# Editing a minibinder against a Sharpea acyl-ACP thioesterase

The target is an acyl-ACP thioesterase from Sharpea.

Target sequence: MIHRGWIMFQETYQIEFPDVDFMGNVKADVLFSKMSIVATKDAYQEHLYTDEMRGHYGWIVAKQSLIFQKPIRLDDTLTIRTDSHHSHPVIFPRSYQLIVGDEVVARGYSIWTLIDLKNRRIIRPKSLGLIVPEKDKMKEEPTTLFESKDVAFDRCIPVVYSDLDTNGHMNNTRYIAHAFDLLDMDYIKEHLCTKIEINYKKEVHYGSHLNLYHVMHDDCFHVEGYVDDEIRFIIEMTMKKI

Starting binder: ERKLTRAERRAKKQRADEQNKREILEIEAARFRAALAKLPPGSGAAQKLIADYNEFVAALHKFFADMVEYFVIVDN

Co-folded model of the target and the binder:
């Protein structure tokens, strides 16, 4: 019997008109959304998530990164491969390969943990009887991002209908979309994003007002989001002049 | 009906996170000791188990240090 664990899960997508920005490059939030979809499907197939867990336990992402070798463009056929890696009892690394034309054009990395939704506590999957397979170590991990004293206030935005996921909280890909919205249009025209790093600190609820701060240091655009003076996320985007 | 201040919410969450981390450490330390007791002292398997456990402890401390307030008590 061939075990699923030796074959990397993958899905293939066509990059279409709604997926790209005004320059024809795929939007980052689209990519992170597709990464979450393939991660969820792989977790089901590895029996690390089940329908019985729904409503009681949930996987949450703590950190993510995406590193580009080349931009992904309109009309590209994109394959995303994902695999889980050597874990600790509550720390679950996952990697992604983003492939166009048999070339890995970007690599993603994420750190997940399992939550008891009722008690709002991190739990070990093994405490639920889940079997965690032995895996090789992930070669690169998302980095820890820190608050900066150099940030300047940009804008305050309300959390609205289109920001929400099924739990009434801002979808984790929406933070990325809002961070990109802070960039000047002329700047975007002259630069390519080569790296995105995200640290998720706390959920953002409907009815909240999200205060966005930014600073540019060299080629690194650093964004912090706050609600009621409490940090919710930090995003760093490395931008390379074309 | 008394709302907690920002400082009180943060302190309460910090205590809950430290308790969560402590409980995980206690369980895994017990599992580590039981597993180590089944291996010949000084064996390659024992050495690997010790190294893996030390990596876990370091990773857990870093993970909780990095996850400030991700779990909002206000949401329950």
């Amino acid at each position: 019997m061939i075990h699923r664990g030796w074959i990397m899960f993958q899905e293939t997508y066509q990059i279409e008109f709604p997926d790209v920005d005004f320059m024809g490059n795929v939007k980052a939030d689209v990519l992170f959304s597709k990464m979450s979809i393939v991660a969820t499907k792989d977790a089901y197939q590895e029996h690390l998530y089940t329908d019985e867990m729904r409503g009681h336990y949930g996987w949450i992402v703590a950190k993510q990164s995406l590193i580009f070798q080349k931009p992904i463009r309109l009309d590209d056929t994109l394959t995303i491969r994902t695999d889980s890696h050597h874990s600790h009892p509550v720390i679950f690394p996952r990697s992604y390969q983003l492939i166009v034309g048999d070339e890995v054009v970007a690599r993603g990395y994420s750190i997940w943990t399992l939550i008891d939704l009722k008690n709002r506590r991190i739990i070990r999957p093994k405490s639920l009887g889940l079997i965690v397979p032995e895996k090789d170590k992930m070669k690169e991990e998302p980095t820890t991002l820190f608050e900066s004293k150099d940030v300047a206030f940009d804008r305050c935005i309300p959390v609205v209908y289109s920001d929400l996921d099924t739990n009434g909280h801002m979808n984790n890909t929406r933070y990325i979309a809002h961070a990109f919205d802070l960039l000047d249009m002329d700047y975007i025209k002259e630069h390519l994003c080569t790296k995105i790093e995200i640290n998720y600190k706390k959920e953002v609820h409907y009815g909240s007002h999200l205060n966005l701060y930014h600073v540019m240091h060299d080629d690194c655009f650093h964004v912090e989001g706050y609600v009621d003076d409490e940090i919710r996320f930090i995003i760093e985007m490395t931008m390379k002049k074309i | 009906e008394r709302k907690l201040t920002r400082a009180e919410r943060r302190a309460k969450k910090q205590r809950a996170d430290e308790q969560n981390k402590r409980e995980i450490l206690e369980i895994e330390a017990a599992r580590f000791r039981a597993a180590l007791a089944k291996l010949p002292p000084g064996s390659g398997a024992a050495q690997k188990l010790i190294a893996d456990y030390n990596e876990f402890v370091a990773a857990l401390h870093k993970f909780f240090a990095d996850m400030v307030e991700y779990f909002v008590i206000v949401d329950n």

Every structure and binding effect here is computed rather than measured, and reflects how a structure prediction model judges the interface.

## Round 1: Phenylalanine 56 to serine

Phe56, in the binder's second helix, rests against the target's loop residues His88 and Pro89. With serine, predicted affinity increases sharply, and this becomes the working design.

Ser56 hydrogen-bonds to His88, and the binder shifts, bringing its Leu60 against target Pro89 and Ile91 and its Ile24 against target Ile122. Removing the bulky ring may permit a better fit, despite two lost salt bridges.

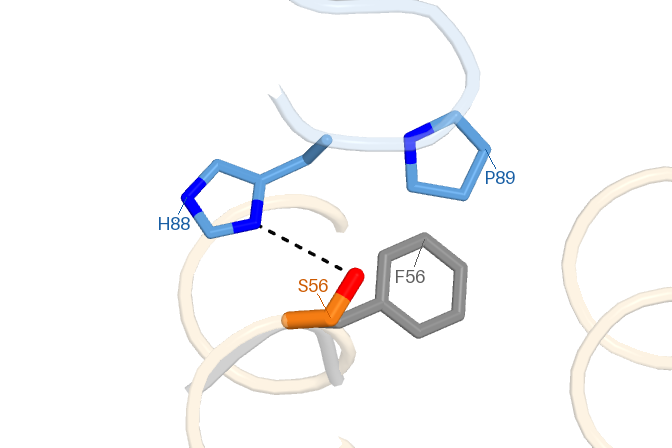
Phenylalanine 56 (gray) to serine (orange), with target His88 and Pro89 (blue). Here and below, any dashes link polar atoms that lie close in one sampled model; a bond that most other predictions lack is treated as absent in the text.

## Round 2: Arginine 10 to histidine

Arg10, in the binder's first helix, forms a salt bridge with target Glu230. Histidine scores about level with the working design and is not kept. It hydrogen-bonds to the same glutamate, perhaps an adequate substitute.

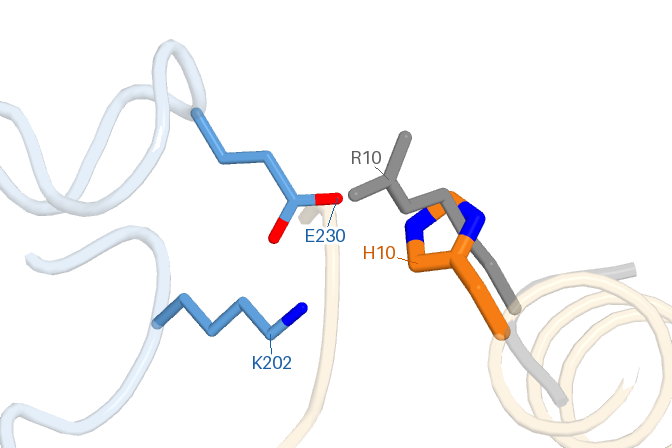
Arginine 10 to histidine, with target Lys202 and Glu230.

## Round 3: Asparagine 20 to leucine

The binder's first-helix Asn20 lies against target Arg121 and Ile122 and hydrogen-bonds to the Ile122 backbone. Leucine is strongly disfavored by the calculation.

It still touches Ile122, but its hydrocarbon side chain cannot make that hydrogen bond, a likely reason for the drop. Binder Glu23 also loses its salt bridge to Arg121.

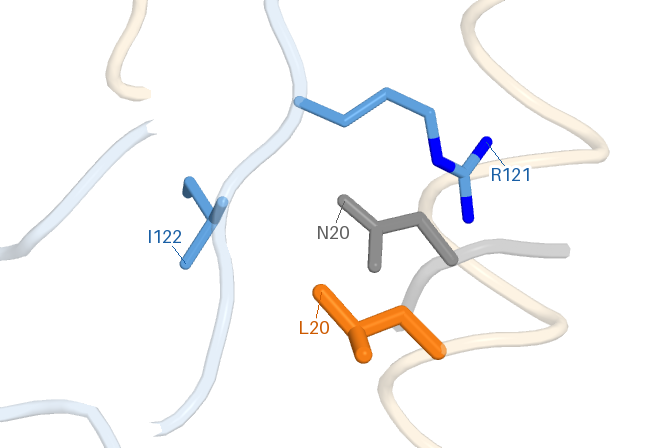
Asparagine 20 to leucine, with target Arg121 and Ile122.

## Round 4: Aspartate 75 to leucine

Asp75, in the binder's tail, only grazes target His205. Predicted affinity is essentially unchanged, and the working design stands. Leucine merely brushes target Asn167, suggesting that neither side chain contributes much.

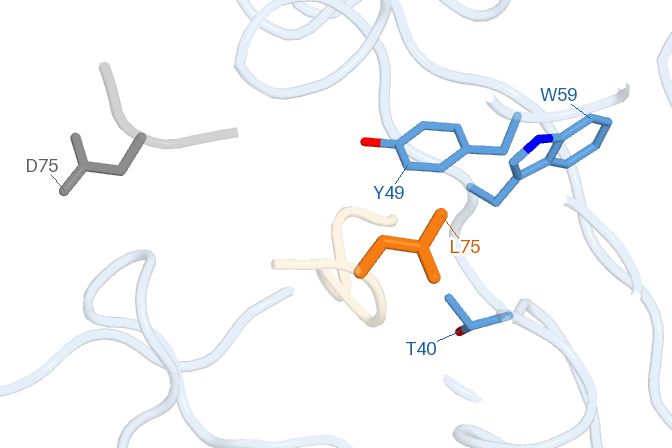
Aspartate 75 to leucine, with the old binder overlaid on the new pose and target Thr40, Tyr49 and Trp59 drawn.

## Round 5: Phenylalanine 63 to isoleucine

The binder's second-helix Phe63 nestles among target Ala62, Val90, Ile91, Ile111 and Thr113. The variant is predicted to bind far worse, and the model cannot place it reliably. Isoleucine is hydrophobic too, but probably too short to cover this largely nonpolar patch.

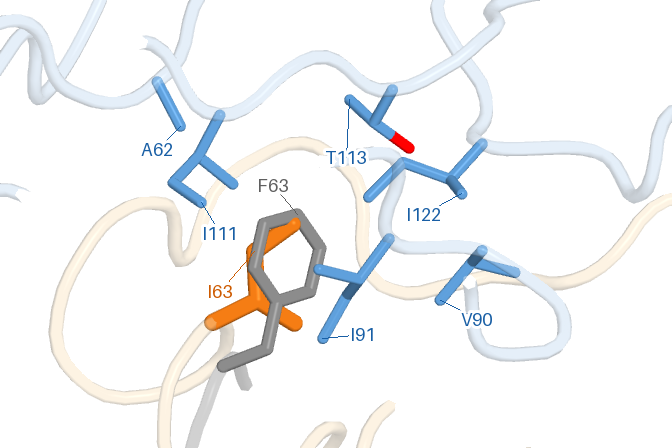
Phenylalanine 63 to isoleucine, with target Val90, Ile91, Ile111 and Thr113.

## Round 6: Leucine 60 to arginine

Leu60, on the binder's second helix, contacts target Pro89 and Ile91. Arginine scores below the working design. It reaches both residues, so the cost may come from putting a charge against a nonpolar surface.

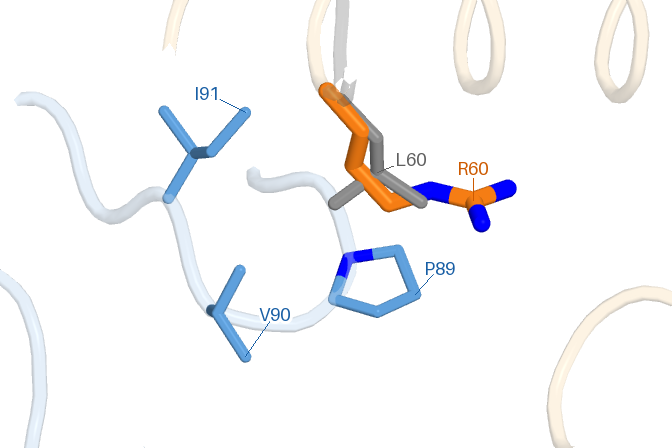
Leucine 60 to arginine, with target Pro89, Val90 and Ile91.

## Round 7: Asparagine 20 to isoleucine

Binder Asn20 again starts out touching target Arg121 and Ile122, hydrogen-bonded to the latter's backbone. Isoleucine is expected to reduce affinity greatly.

It retains only the Arg121 contact. Both hydrophobic replacements forfeit the hydrogen bond and separate binder Ile24 from target Ile122, suggesting that asparagine helps position the helix.

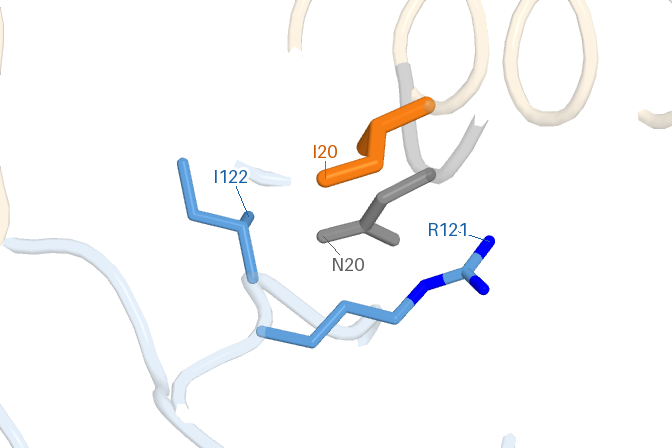
Asparagine 20 to isoleucine, with target Arg121 and Ile122.

## Round 8: Glutamate 28 to phenylalanine and arginine 31 to aspartate

On the binder's first helix, Glu28 leans on target Pro89, while Arg31 sits near the similarly charged target Arg124. The pair is favored by the calculation, and both edits join the working design.

Phe28 keeps the Pro89 contact, and Asp31 lightly touches target Arg124 and Lys126. Aromatic rings suit proline, and removing arginine should ease repulsion, but either edit could account for the gain.

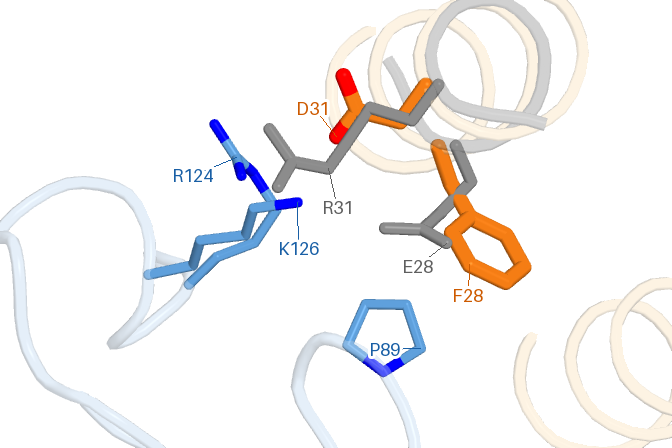
Glutamate 28 to phenylalanine and arginine 31 to aspartate, with target Pro89, Arg124 and Lys126.

## Round 9: Isoleucine 27 to glutamate

The binder's first-helix Ile27 lies against target Arg124. Predicted affinity holds steady, and the edit is set aside. Glu27 only skims target Arg124 and Ser127, but binder Asp31 gains a salt bridge to Arg124, possibly compensating.

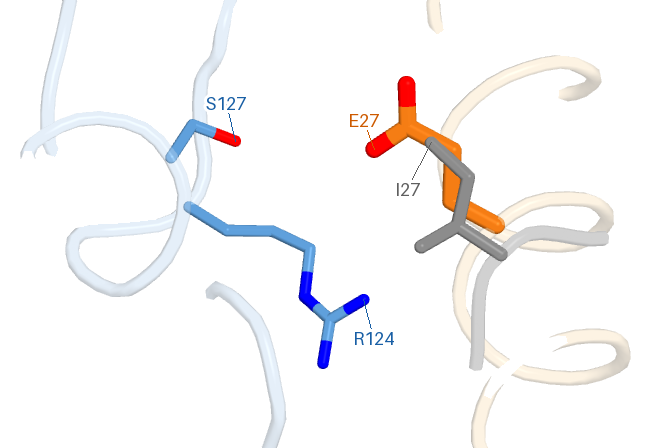
Isoleucine 27 to glutamate, with target Arg124 and Ser127.

## Round 10: Valine 68 to tyrosine

Val68, on the binder's second helix, scarcely reaches target Lys201. Tyrosine scores about the same, so valine stays. The ring meets target Ile122 while binder Tyr70 loses contact with target Ile60, perhaps an even trade.

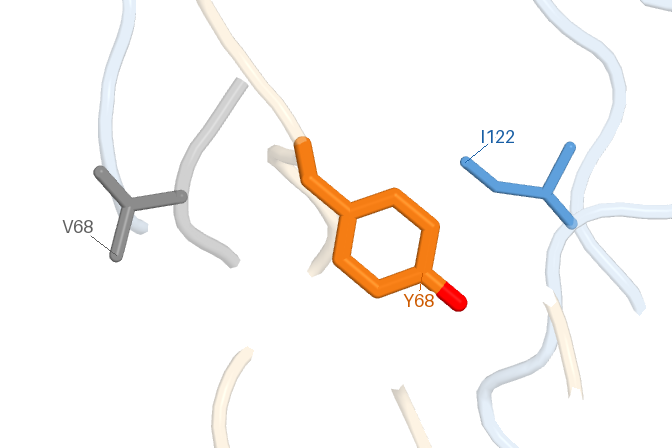
Valine 68 to tyrosine beside target Ile122, with the old binder overlaid on the new pose.

## Round 11: Glutamate 55 to tryptophan and phenylalanine 63 to tryptophan

On the binder's second helix, Glu55 forms a salt bridge with target Lys137, and Phe63 covers target Val90, Ile91, Ile111 and Thr113. With both replaced, predicted affinity decreases.

Trp55 lies against target His86, His88 and Lys137 without the salt bridge, while Trp63 exchanges Val90 for target Ala62. The lost charge pair, an oversized ring at 63, or both could be responsible.

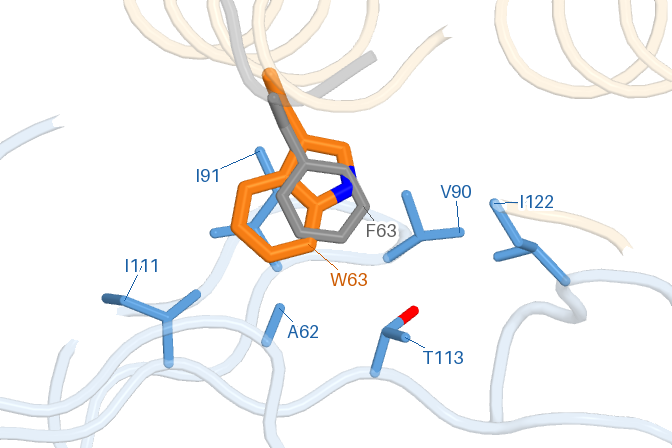
Phenylalanine 63 to tryptophan, with target Ala62, Val90, Ile91, Ile111 and Thr113.

## Round 12: Arginine 6 to asparagine and glutamate 69 to tyrosine

The binder's first-helix Arg6 grazes target Asp228. Its second-helix Glu69 makes a salt bridge with target Lys202 and a backbone hydrogen bond with target Lys201. The calculation shows no real preference, and neither edit is kept.

Asn6 has no lasting partner, and Tyr69 only brushes target Lys201, Lys202 and Glu203. The contacts do not explain why these losses cost so little.

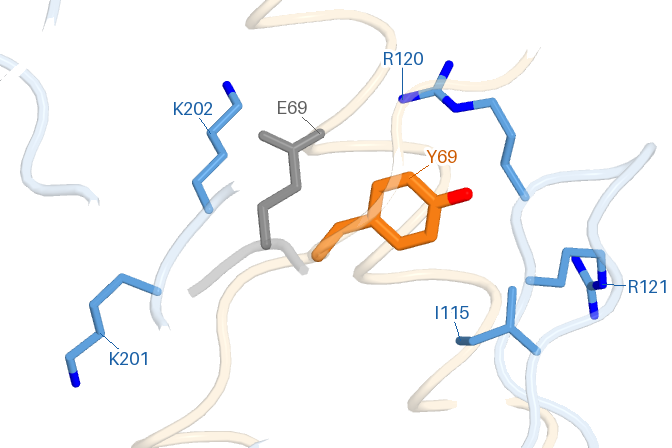
Glutamate 69 to tyrosine, with target Arg120, Lys201 and Lys202.

## Round 13: Aspartate 17 to phenylalanine

Asp17, on the binder's first helix, makes only glancing contact with target Arg120. Phenylalanine is expected to enhance affinity and enters the working design.

The ring itself hardly reaches target Ile122, but binder Asn20 and Phe64 now settle against that residue, and binder Glu69 against target Lys201. The benefit may therefore be indirect.

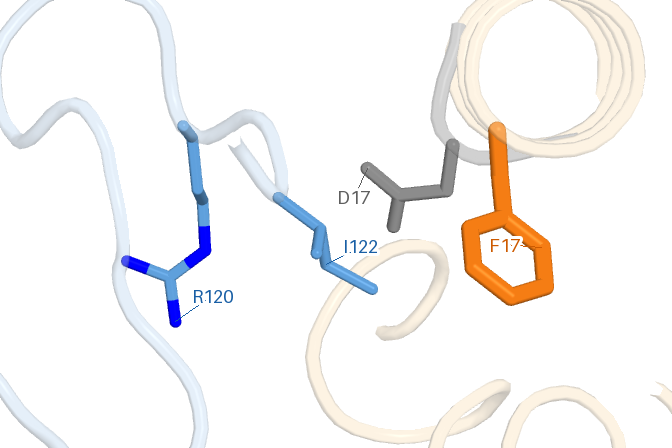
Aspartate 17 to phenylalanine, with target Arg120 and Ile122.

## Round 14: Isoleucine 24 to valine and aspartate 66 to serine

The binder's first-helix Ile24 spans target Val90 and Ile122. Its second-helix Asp66 forms a salt bridge with target Lys63 and a hydrogen bond with target Thr144. This variant is predicted to bind worse.

The binder shifts, Val24 reaches only Val90, and Ser66 trades aspartate's partners for a backbone hydrogen bond to target Lys201. Losses at either position could explain the decline.

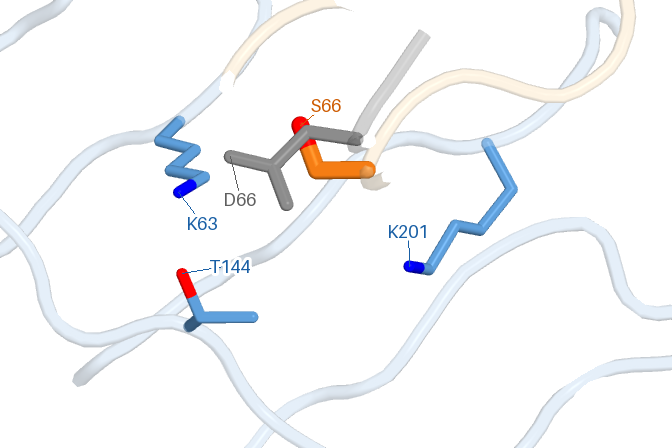
Aspartate 66 to serine, with target Lys63, Thr144 and Lys201.

## Round 15: Arginine 10 to histidine and isoleucine 24 to methionine

Binder Arg10 pairs with target Glu230, while binder Ile24 touches target Val90 and Ile122. The combination scores far below the working design.

His10 again hydrogen-bonds to Glu230, and Met24 keeps Val90 but leaves Ile122 for target Arg124. Histidine alone makes little difference in round 2, so methionine is the likelier cause, although the working design has since changed.

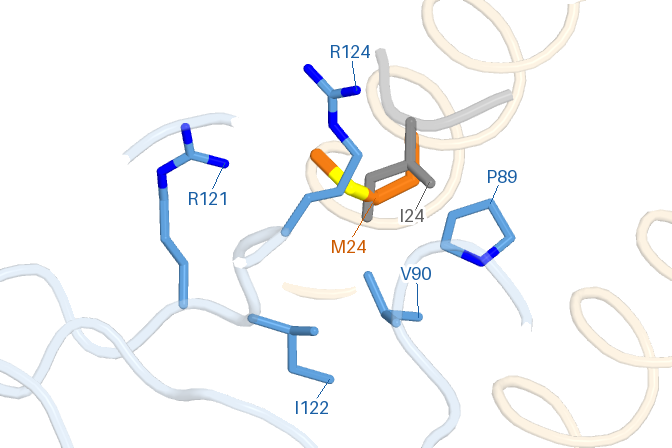
Isoleucine 24 to methionine, with target Val90, Ile122 and Arg124.

## Round 16: Phenylalanine 63 to proline

Binder Phe63 sits against target Val90, Ile91, Ile111 and Thr113. With proline, predicted affinity decreases steeply, and no dependable binding arrangement emerges. Proline removes the aromatic surface and probably distorts the helix too.

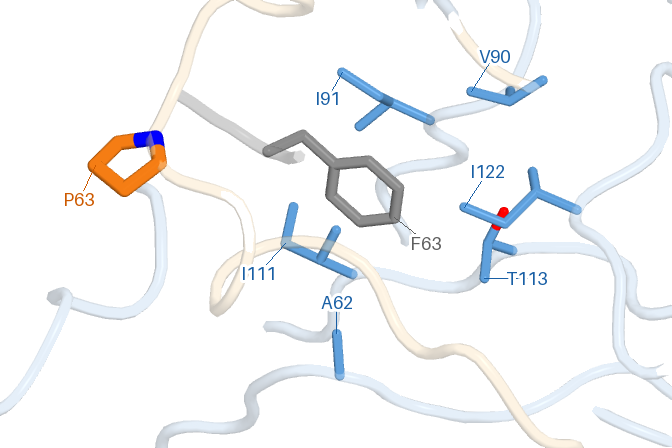
Phenylalanine 63 to proline, overlaid on the earlier design's pose, with target Val90, Ile91, Ile111 and Thr113.

## What the predictions favor

The best design comes from round 13 and is predicted to bind far better than the start, with a confidently modelled interface. It carries aspartate 17 to phenylalanine, glutamate 28 to phenylalanine, arginine 31 to aspartate and phenylalanine 56 to serine.

Final binder: ERKLTRAERRAKKQRAFEQNKREILEIFAADFRAALAKLPPGSGAAQKLIADYNESVAALHKFFADMVEYFVIVDN

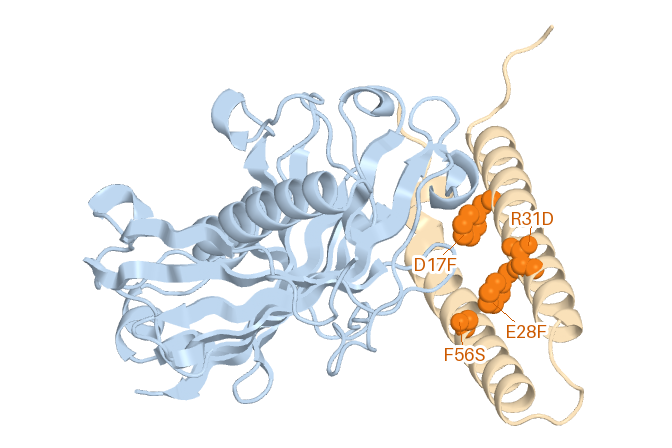
The final complex, with the target pale blue, the binder pale orange and side chains that differ from the start as orange spheres.

The predictions favor a closely fitted hydrophobic center: binder Phe63 on the patch around target Ile91 and Ile111, binder Leu60 against target Pro89 and Ile91, and probably binder Ile24 between target Val90 and Ile122. Two binder positions favor compact polar side chains: Asn20, bonded to the target's Ile122 backbone, and Ser56, beside target His88.

Around this center, the calculations prefer phenylalanine at binder position 17 and, as a pair, Phe28 and Asp31. The binder's Glu55 and Asp66 complement target lysines, though neither is tested alone. Positions 6, 10, 27, 68, 69 and 75 tolerate the replacements tried.

In the binder, the predictions argue against aliphatic residues at 20, a bulky ring at 56, a positive charge at 60, giving up the aromatic ring at 63 and, less certainly, reshaping the side chain at 24.